The target is pseudoazurin from Alphaproteobacteria.

Target sequence: MFKTVSAALVAMLVFAGQASAADHVVEMLNRGSNGQPMQFEPAFLKIEPGDTVTFKSVQPGHNVISIDGMMPDGAKPFKSQVSKDFTITFERSGVYGYKCLPHYGMGMVGVIQVGDDTSNLEAAKGVRAPGRAGALFKELFGQVSG

Starting binder sequence: DLSYEQKLEIMLEMFESIMPFIEGPPDEVGIEDAEEMIELFEEEFGNGENPRIRRRTRRRVRRLRRRLRRVRRRR

Computed backbone of the complex, before any changes:
């Protein structure tokens, strides 16, 4: 008899029956684990509506700004102060593209998929981005699942 | 909680990151982002408590704005 299995199953069922928001972390780094300069890590994140993301200022000199046209209709834009941790709750489903303003041309960008509604994905792909950011957004938008 | 030297280094790195938008081929996204970054930079460092950082920030902002005006005129 697997008593630990029974206790774990009951805990799972109770927890699964209570929808709760999750907290996520995206680090703002001078150098990512992939060896590249100026990175959000992870650069792609799928979350659920109501989840919270904290952009953690691991090193100073970075911020996070939503990109107009890379958000679902009705989503509120967001912008953090430089060198500050920034926490946001994502209420509206959709695909969100964002940047570090000082390092946008260097490719310091990220994508958050909120939920399964990806109807704004093609519009987001149509937004022009400077320097290295365009190729990186193409890769990141390719990770969106629906 | 950043030291004066740390703030100065961040300020210089931010100016270095603006330069591709100013010196490279101009496009609408790059110029608008450079303007927004200058405004954010001025807000973050131009009104702080350290007078040396304030003066350096203001001088750099003036220089960057003059360069952006020249870039716009060539368009």
């Amino acid at each position: 008899m697997f008593k630990t299995v029974s206790a774990a199953l009951v805990a799972m069922l109770v927890f699964a029956g209570q929808a709760s928001a999750a907290d996520h972390v995206v680090e703002m780094l001078n150098r990512g684990s992939n060896g590249q300069p100026m990175q959000f890590e992870p650069a792609f994140l799928k979350i659920e509506p109501g989840d919270t993301v904290t952009f953690k200022s691991v090193q100073p000199g970075h911020n996070v700004i939503s990109i107009d046209g890379m958000m679902p209709d009705g989503a509120k834009p967001f912008k953090s102060q430089v060198s500050k941790d920034f926490t946001i709750t994502f209420e509206r489903s959709g695909v969100y593209g964002y940047k570090c303003l000082p390092h946008y041309g260097m490719g310091m960008v990220g994508v958050i998929q909120v939920g399964d509604d990806t109807s704004n994905l093609e519009a987001a792909k149509g937004v022009r981005a400077p320097g290295r950011a365009g190729a990186l957004f193409k890769e990141l938008f390719g990770q969106v699942s629906g | 909680d950043l030291s004066y030297e740390q703030k100065l280094e961040i300020m210089l790195e931010m100016f270095e990151s603006i330069m591709p938008f100013i010196e490279g081929p101009p496009d609408e996204v790059g110029i608008e982002d450079a303007e927004e970054m200058i405004e954010l930079f001025e807000e973050e460092f131009g009104n702080g408590e350290n007078p040396r950082i304030r003066r350096r920030t203001r001088r750099r902002v003036r220089r960057l704005r003059r360069r952006l005006r020249r870039v716009r005129r060539r368009r």

Every structure and outcome here is a computed prediction, not a laboratory measurement.

True or false: relative to the parent (the best design so far, here the starting binder), I10Y with S17L would favor binding.

Prediction: False; the pair is expected to disfavor binding. Both changes put larger side chains in the binder's first helix. Neither parent nor variant docks with confidence, so contacts cannot explain the decline.

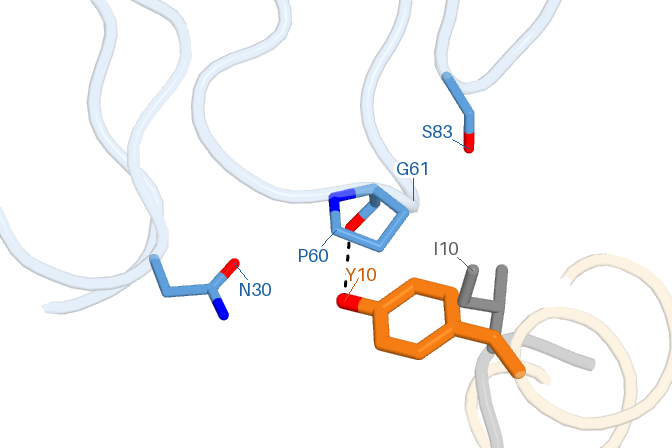
Binder change I10Y near Pro60 and Gly61, with the old side chain gray, the new one orange and target residues blue. Dashes in these pictures mark polar contacts in a single prediction; a bond that most other predictions lack is treated as absent in the text.

Do L2Y and E36D strengthen binding to the target?

Prediction: No, modelled binding stays about the same. The binder gains an aromatic ring near its N-terminus, and an acidic side chain in its second helix gets shorter. Its placement remains uncertain, and the parent is kept.

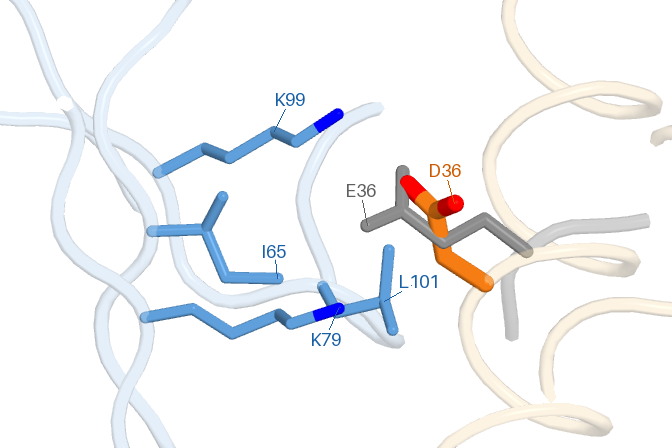
E36D near the target's Ile65, Lys79, Lys99 and Leu101.

Is it correct to say that the variant with E36M, M37K and E44F outperforms the parent?

Prediction: No; it is predicted to underperform. The binder's second helix trades two acids for hydrophobic residues and a methionine for a positive charge. Without a reliable pose, the cause is unclear.

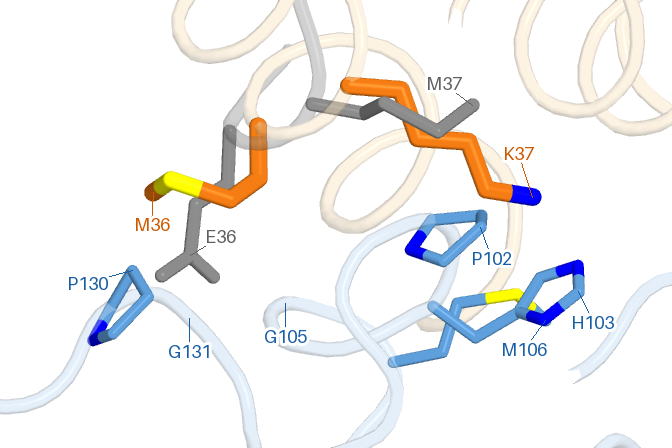
M37K and E36M near the target's Pro102, His103 and Met106, with the old binder laid onto the new pose.

Do M14K and V29S make this a better binder?

Prediction: No, a worse one by computation. Two hydrophobic binder residues, in the first helix and the following loop, become polar. That might remove useful packing surface, but there is no dependable interface in which to check.

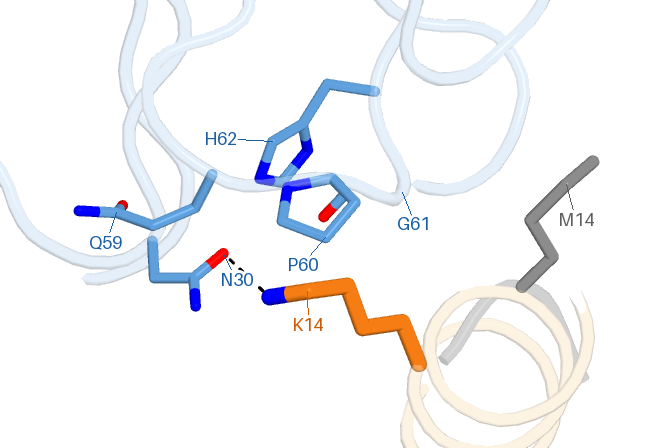
M14K near the target's Pro60, Gly61 and His62, with the old binder laid onto the new pose.

Do I10V, E36K and E44L render the binder less effective?

Prediction: Yes, it is expected to be less effective. One side chain in the binder's first helix shrinks, while the second helix has one negative charge reversed and another removed. The docking is still unresolved, and no single change can be blamed.

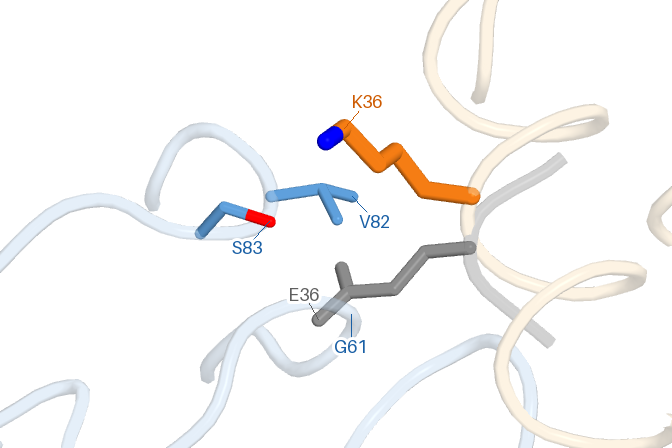
E36K near the target's Gly61, Val82 and Ser83, with the old binder laid onto the new pose.

Would one anticipate the variant with L2D, D33A and E36K to bind less well than the parent?

Prediction: Yes, weaker binding is anticipated. The binder's N-terminal leucine becomes an acid, and its second helix again loses two acids. Those acids may matter, although the uncertain pose reveals no partners for them.

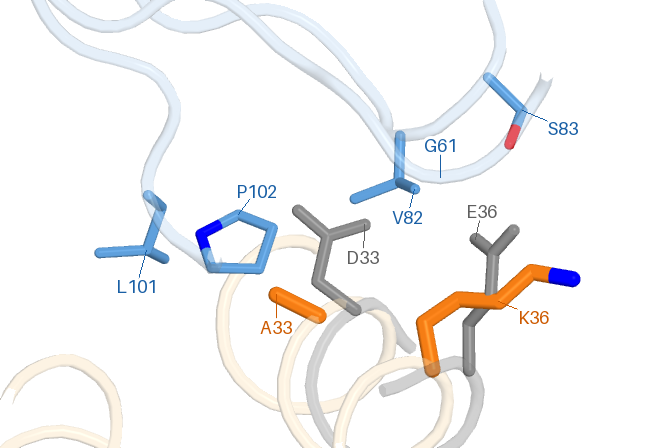
D33A and E36K near the target's Val82, Leu101 and Pro102, with the old binder laid onto the new pose.

True or false: E36L with L40V would favor binding.

Prediction: False; modelled binding weakens, again without a trustworthy pose. Both changes lie in the binder's second helix. Every variant that removes the charge of Glu36 has fared worse, whereas the one with aspartate held level. This suggests a preference for an acid, though each carried other changes too.

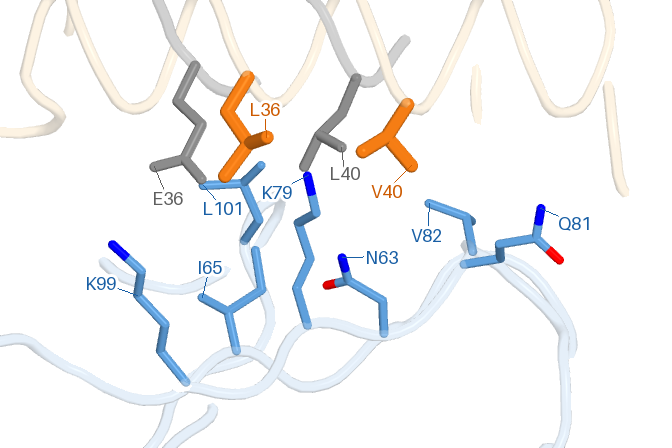
E36L and L40V near the target's Lys79, Val82, Lys99 and Leu101.

Do I10V and G30A strengthen binding?

Prediction: Yes, predicted binding is far stronger, and this variant becomes the parent. The binder now docks confidently, with Val10 in its first helix resting against Pro60 and Gly61 in a target loop. A compact hydrophobic side chain plausibly suits that small nonpolar surface.

The binder's Ala30 makes no lasting target contact, but replacing glycine could stiffen the loop leading into the second helix. Neither change can take sole credit, and I10V appeared earlier in a variant that fared worse.

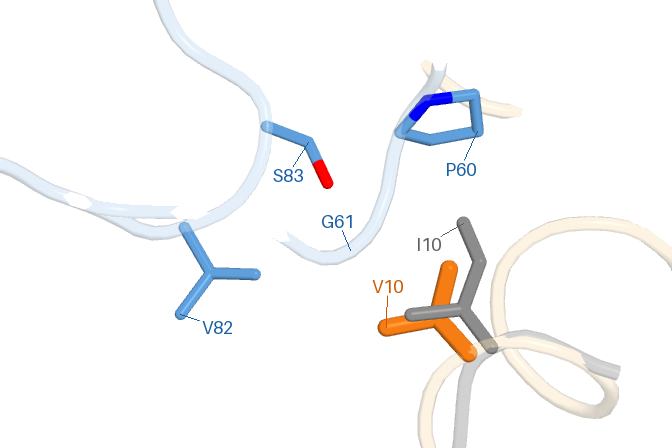
I10V near the target's Pro60, Gly61, Val82 and Ser83.

Is it correct to say that the variant with A30D and R67A outperforms the parent?

Prediction: Yes; it is computed to do better and becomes the parent. Neither binder position, 30 in the loop or 67 in the third helix, holds a steady target contact before or after, so the effect appears indirect.

Elsewhere, the binder's Glu13 gains packing against the target's Met38, and its Ile18 against Pro102. Binder Phe21 moves from the target's Gly131 to Pro130, while binder Asp27 gives up its contact with Pro130 and its salt bridge to Arg128. The new packing may outweigh those losses.

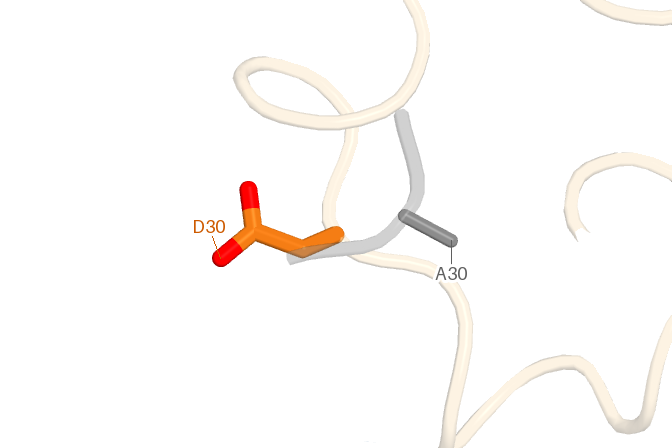
Binder change A30D, with no target residue close enough to be drawn.

Do E28Q and M37Y make this a better binder?

Prediction: No, a far worse one in the model. In the parent, the binder's loop residue Glu28 hydrogen-bonds to the backbone of target Gly131; glutamine only grazes Gly105. Binder Met37 lies against target Leu101, and tyrosine extends that contact to Val82 and Pro102 and hydrogen-bonds to the Gly61 backbone.

However, the pose shifts. Binder Asp27 gains a backbone hydrogen bond to target Gly131 and binder Asp33 meets Leu101, but binder Glu13 loses both Met38 and His103. The bulky ring may displace the binder, or the loop may need its acid. Added contacts need not mean a better fit.

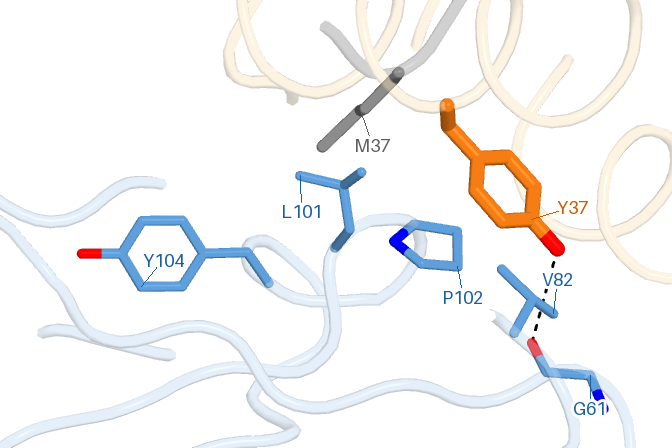
M37Y near the target's Gly61, Val82, Leu101 and Pro102.

Do E13K and E44W render the binder less effective?

Prediction: Yes, far less effective, as modelled. The binder's Glu13 packs against target Met38 and His103 and hydrogen-bonds to the histidine. Lysine, which cannot accept a hydrogen bond with its charged side chain, only brushes these residues and target Asn30.

At binder position 44, tryptophan keeps glutamate's contact with target Val82 and adds Ser83. Binder Met14 also reaches target Gly61, and binder Ser17 hydrogen-bonds to the Pro102 backbone. These gains do not compensate, and losing Glu13 is a likely cause, though it is not tested alone.

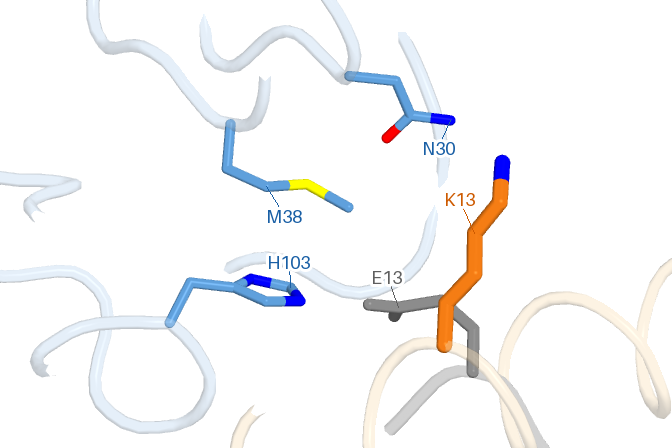
E13K near the target's Asn30, Met38 and His103.

Would one anticipate the variant with L2K, I18Y and D33G to bind less well than the parent?

Prediction: Yes, much weaker binding is anticipated. The binder's Leu2 touches target Pro60, whereas lysine finds no steady partner. Binder Ile18 sits against target Pro102, but the larger tyrosine only skims it and Leu101. Binder Asp33 forms a salt bridge with target Lys99 and packs against Tyr104; glycine does neither and may also destabilize the second helix.

The binder's Glu36 and Glu43 pick up salt bridges to target Lys99 and Lys79, respectively, and its Met37 reaches Pro102. Meanwhile, its Glu13 loses Met38 and its Phe21 loses Pro130. Any of the three changes could contribute to the decline.

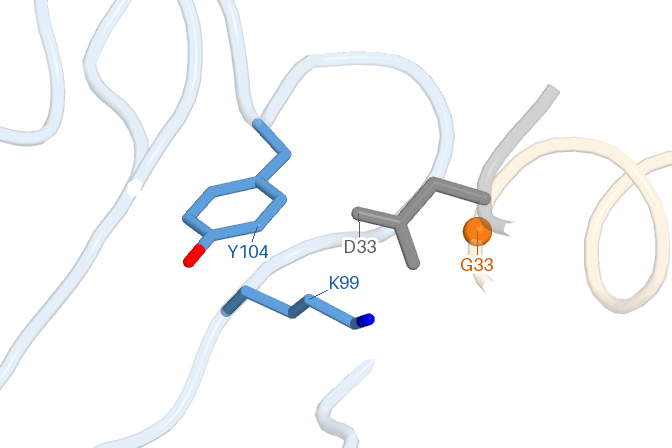
D33G near the target's Lys99 and Tyr104.

True or false: V10A with F21L would favor binding.

Prediction: False; it is predicted to disfavor binding strongly, and the binder no longer docks with confidence. In the parent, binder Val10 meets target Pro60, while binder Phe21 covers Gly105 and Pro130. Shrinking both probably loosens the first helix at two separate points, since alanine has little reach and leucine lacks a flat ring to lay against glycine and proline.

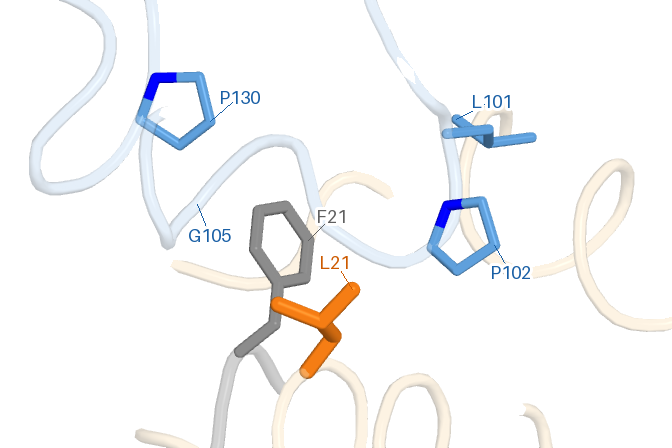
F21L near the target's Pro102, Gly105 and Pro130.

Do S17A, P20G and D27E strengthen binding?

Prediction: Yes, computed binding improves, and this variant becomes the parent. The binder's Ala17, like the serine before it, only lightly touches target Pro102, His103 and Met106. Binder position 20 makes no steady contact with either side chain. In the loop, binder Asp27 has a backbone hydrogen bond to target Arg128, which Glu27 merely grazes.

Binder Met14 gains packing against target Gly61, but the contacts explain little of the improvement. Alanine favors helices and proline disrupts them, so the first helix may simply sit better.

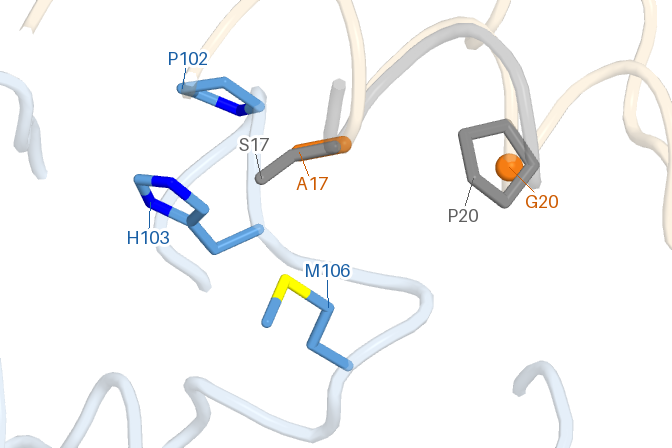
S17A and P20G near the target's Pro102, His103 and Met106.

Is it correct to say that the variant with E39D and R63Q outperforms the parent?

Prediction: No; its predicted performance is on par, and the parent stays. These binder positions, in the second and third helices, have no steady target contact in either design, which probably explains their tolerance.

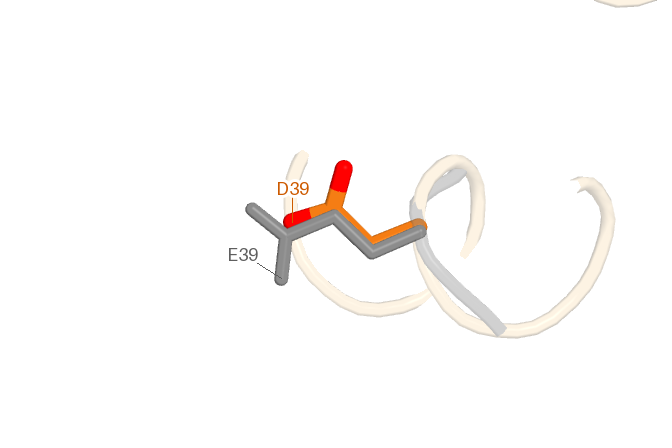
Binder change E39D, with no target residue near enough to be drawn.

Do E13D, E28S and L40Y make this a better binder?

Prediction: No, it is expected to be a worse one. At binder position 13, aspartate keeps the charge but loses target Met38 and His103, suggesting that length matters. Binder Ser28 lacks glutamate's hydrogen bond to the target's Gly131 backbone and only brushes Pro130 and Gly131.

Binder Leu40 nestles against target Val82, Leu101 and Pro102. Tyrosine leaves Pro102, adds packing on Asn63 and Lys79, and hydrogen-bonds to Asn63 and the backbones of Ser80 and Val82. The pose shifts, bringing binder Val10 to target Gly61, binder Asp33 to Tyr104, and binder Asp30 into a salt bridge with Arg128. The binder's Met14 loses Gly61, its Ile18 loses Pro102, and its Asp33 loses the Lys99 salt bridge. As with Tyr37, a well-connected tyrosine accompanies a poorer prediction.

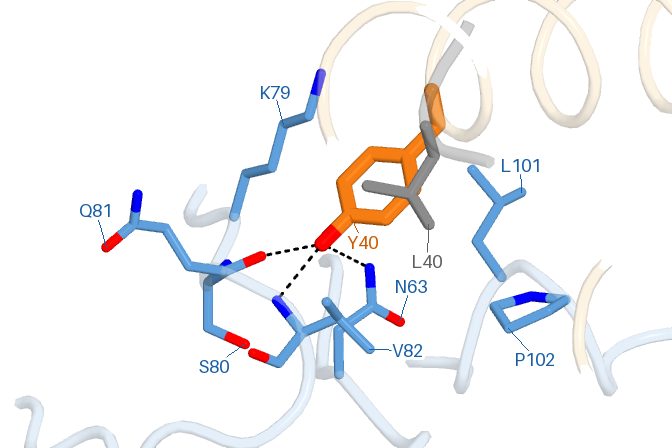
L40Y near the target's Asn63, Lys79, Ser80, Val82 and Leu101.

The best design overall carries I10V, S17A, P20G, D27E, G30D and R67A. It has a confidently modelled interface and is predicted to bind far better than the starting binder.

Final binder sequence: DLSYEQKLEVMLEMFEAIMGFIEGPPEEVDIEDAEEMIELFEEEFGNGENPRIRRRTRRRVRRLRRALRRVRRRR

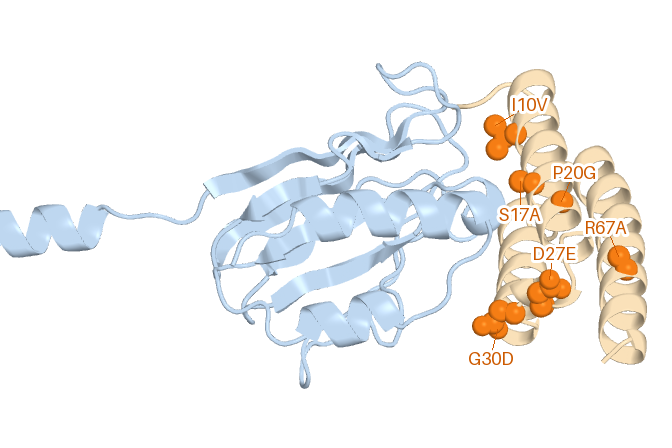
The whole final complex, with the target pale blue, the binder pale orange and side chains that differ from the start as orange spheres.

The predictions favor a binder that lays moderately sized hydrophobic side chains across this target's loops. Binder Leu2 and Val10 meet target Pro60, Met14 spans Gly61 and Pro102, and Ile18 also rests on Pro102. The ring of binder Phe21 covers target Gly105 and Pro130. From the binder's second helix, Met37 meets target Leu101, Leu40 contacts Val82, Leu101 and Pro102, and Glu44 lies against Val82.

They also favor well-placed acids. Binder Glu13 reaches target Met38 and hydrogen-bonds to His103, while binder Glu28 bonds to the Gly131 backbone. Binder Asp33 and Glu36 pair with target Lys99 and Lys79, respectively, and Glu36 also packs against Leu101. Away from direct packing, the favored design has alanine at binder position 17 and no proline at 20.

The predictions argue against shortening Glu13, neutralizing or reversing these acids, shrinking Val10 and Phe21 together, and placing tyrosine at binder positions 10, 18, 37 or 40. Because every variant combines changes, these preferences for individual positions remain inferences.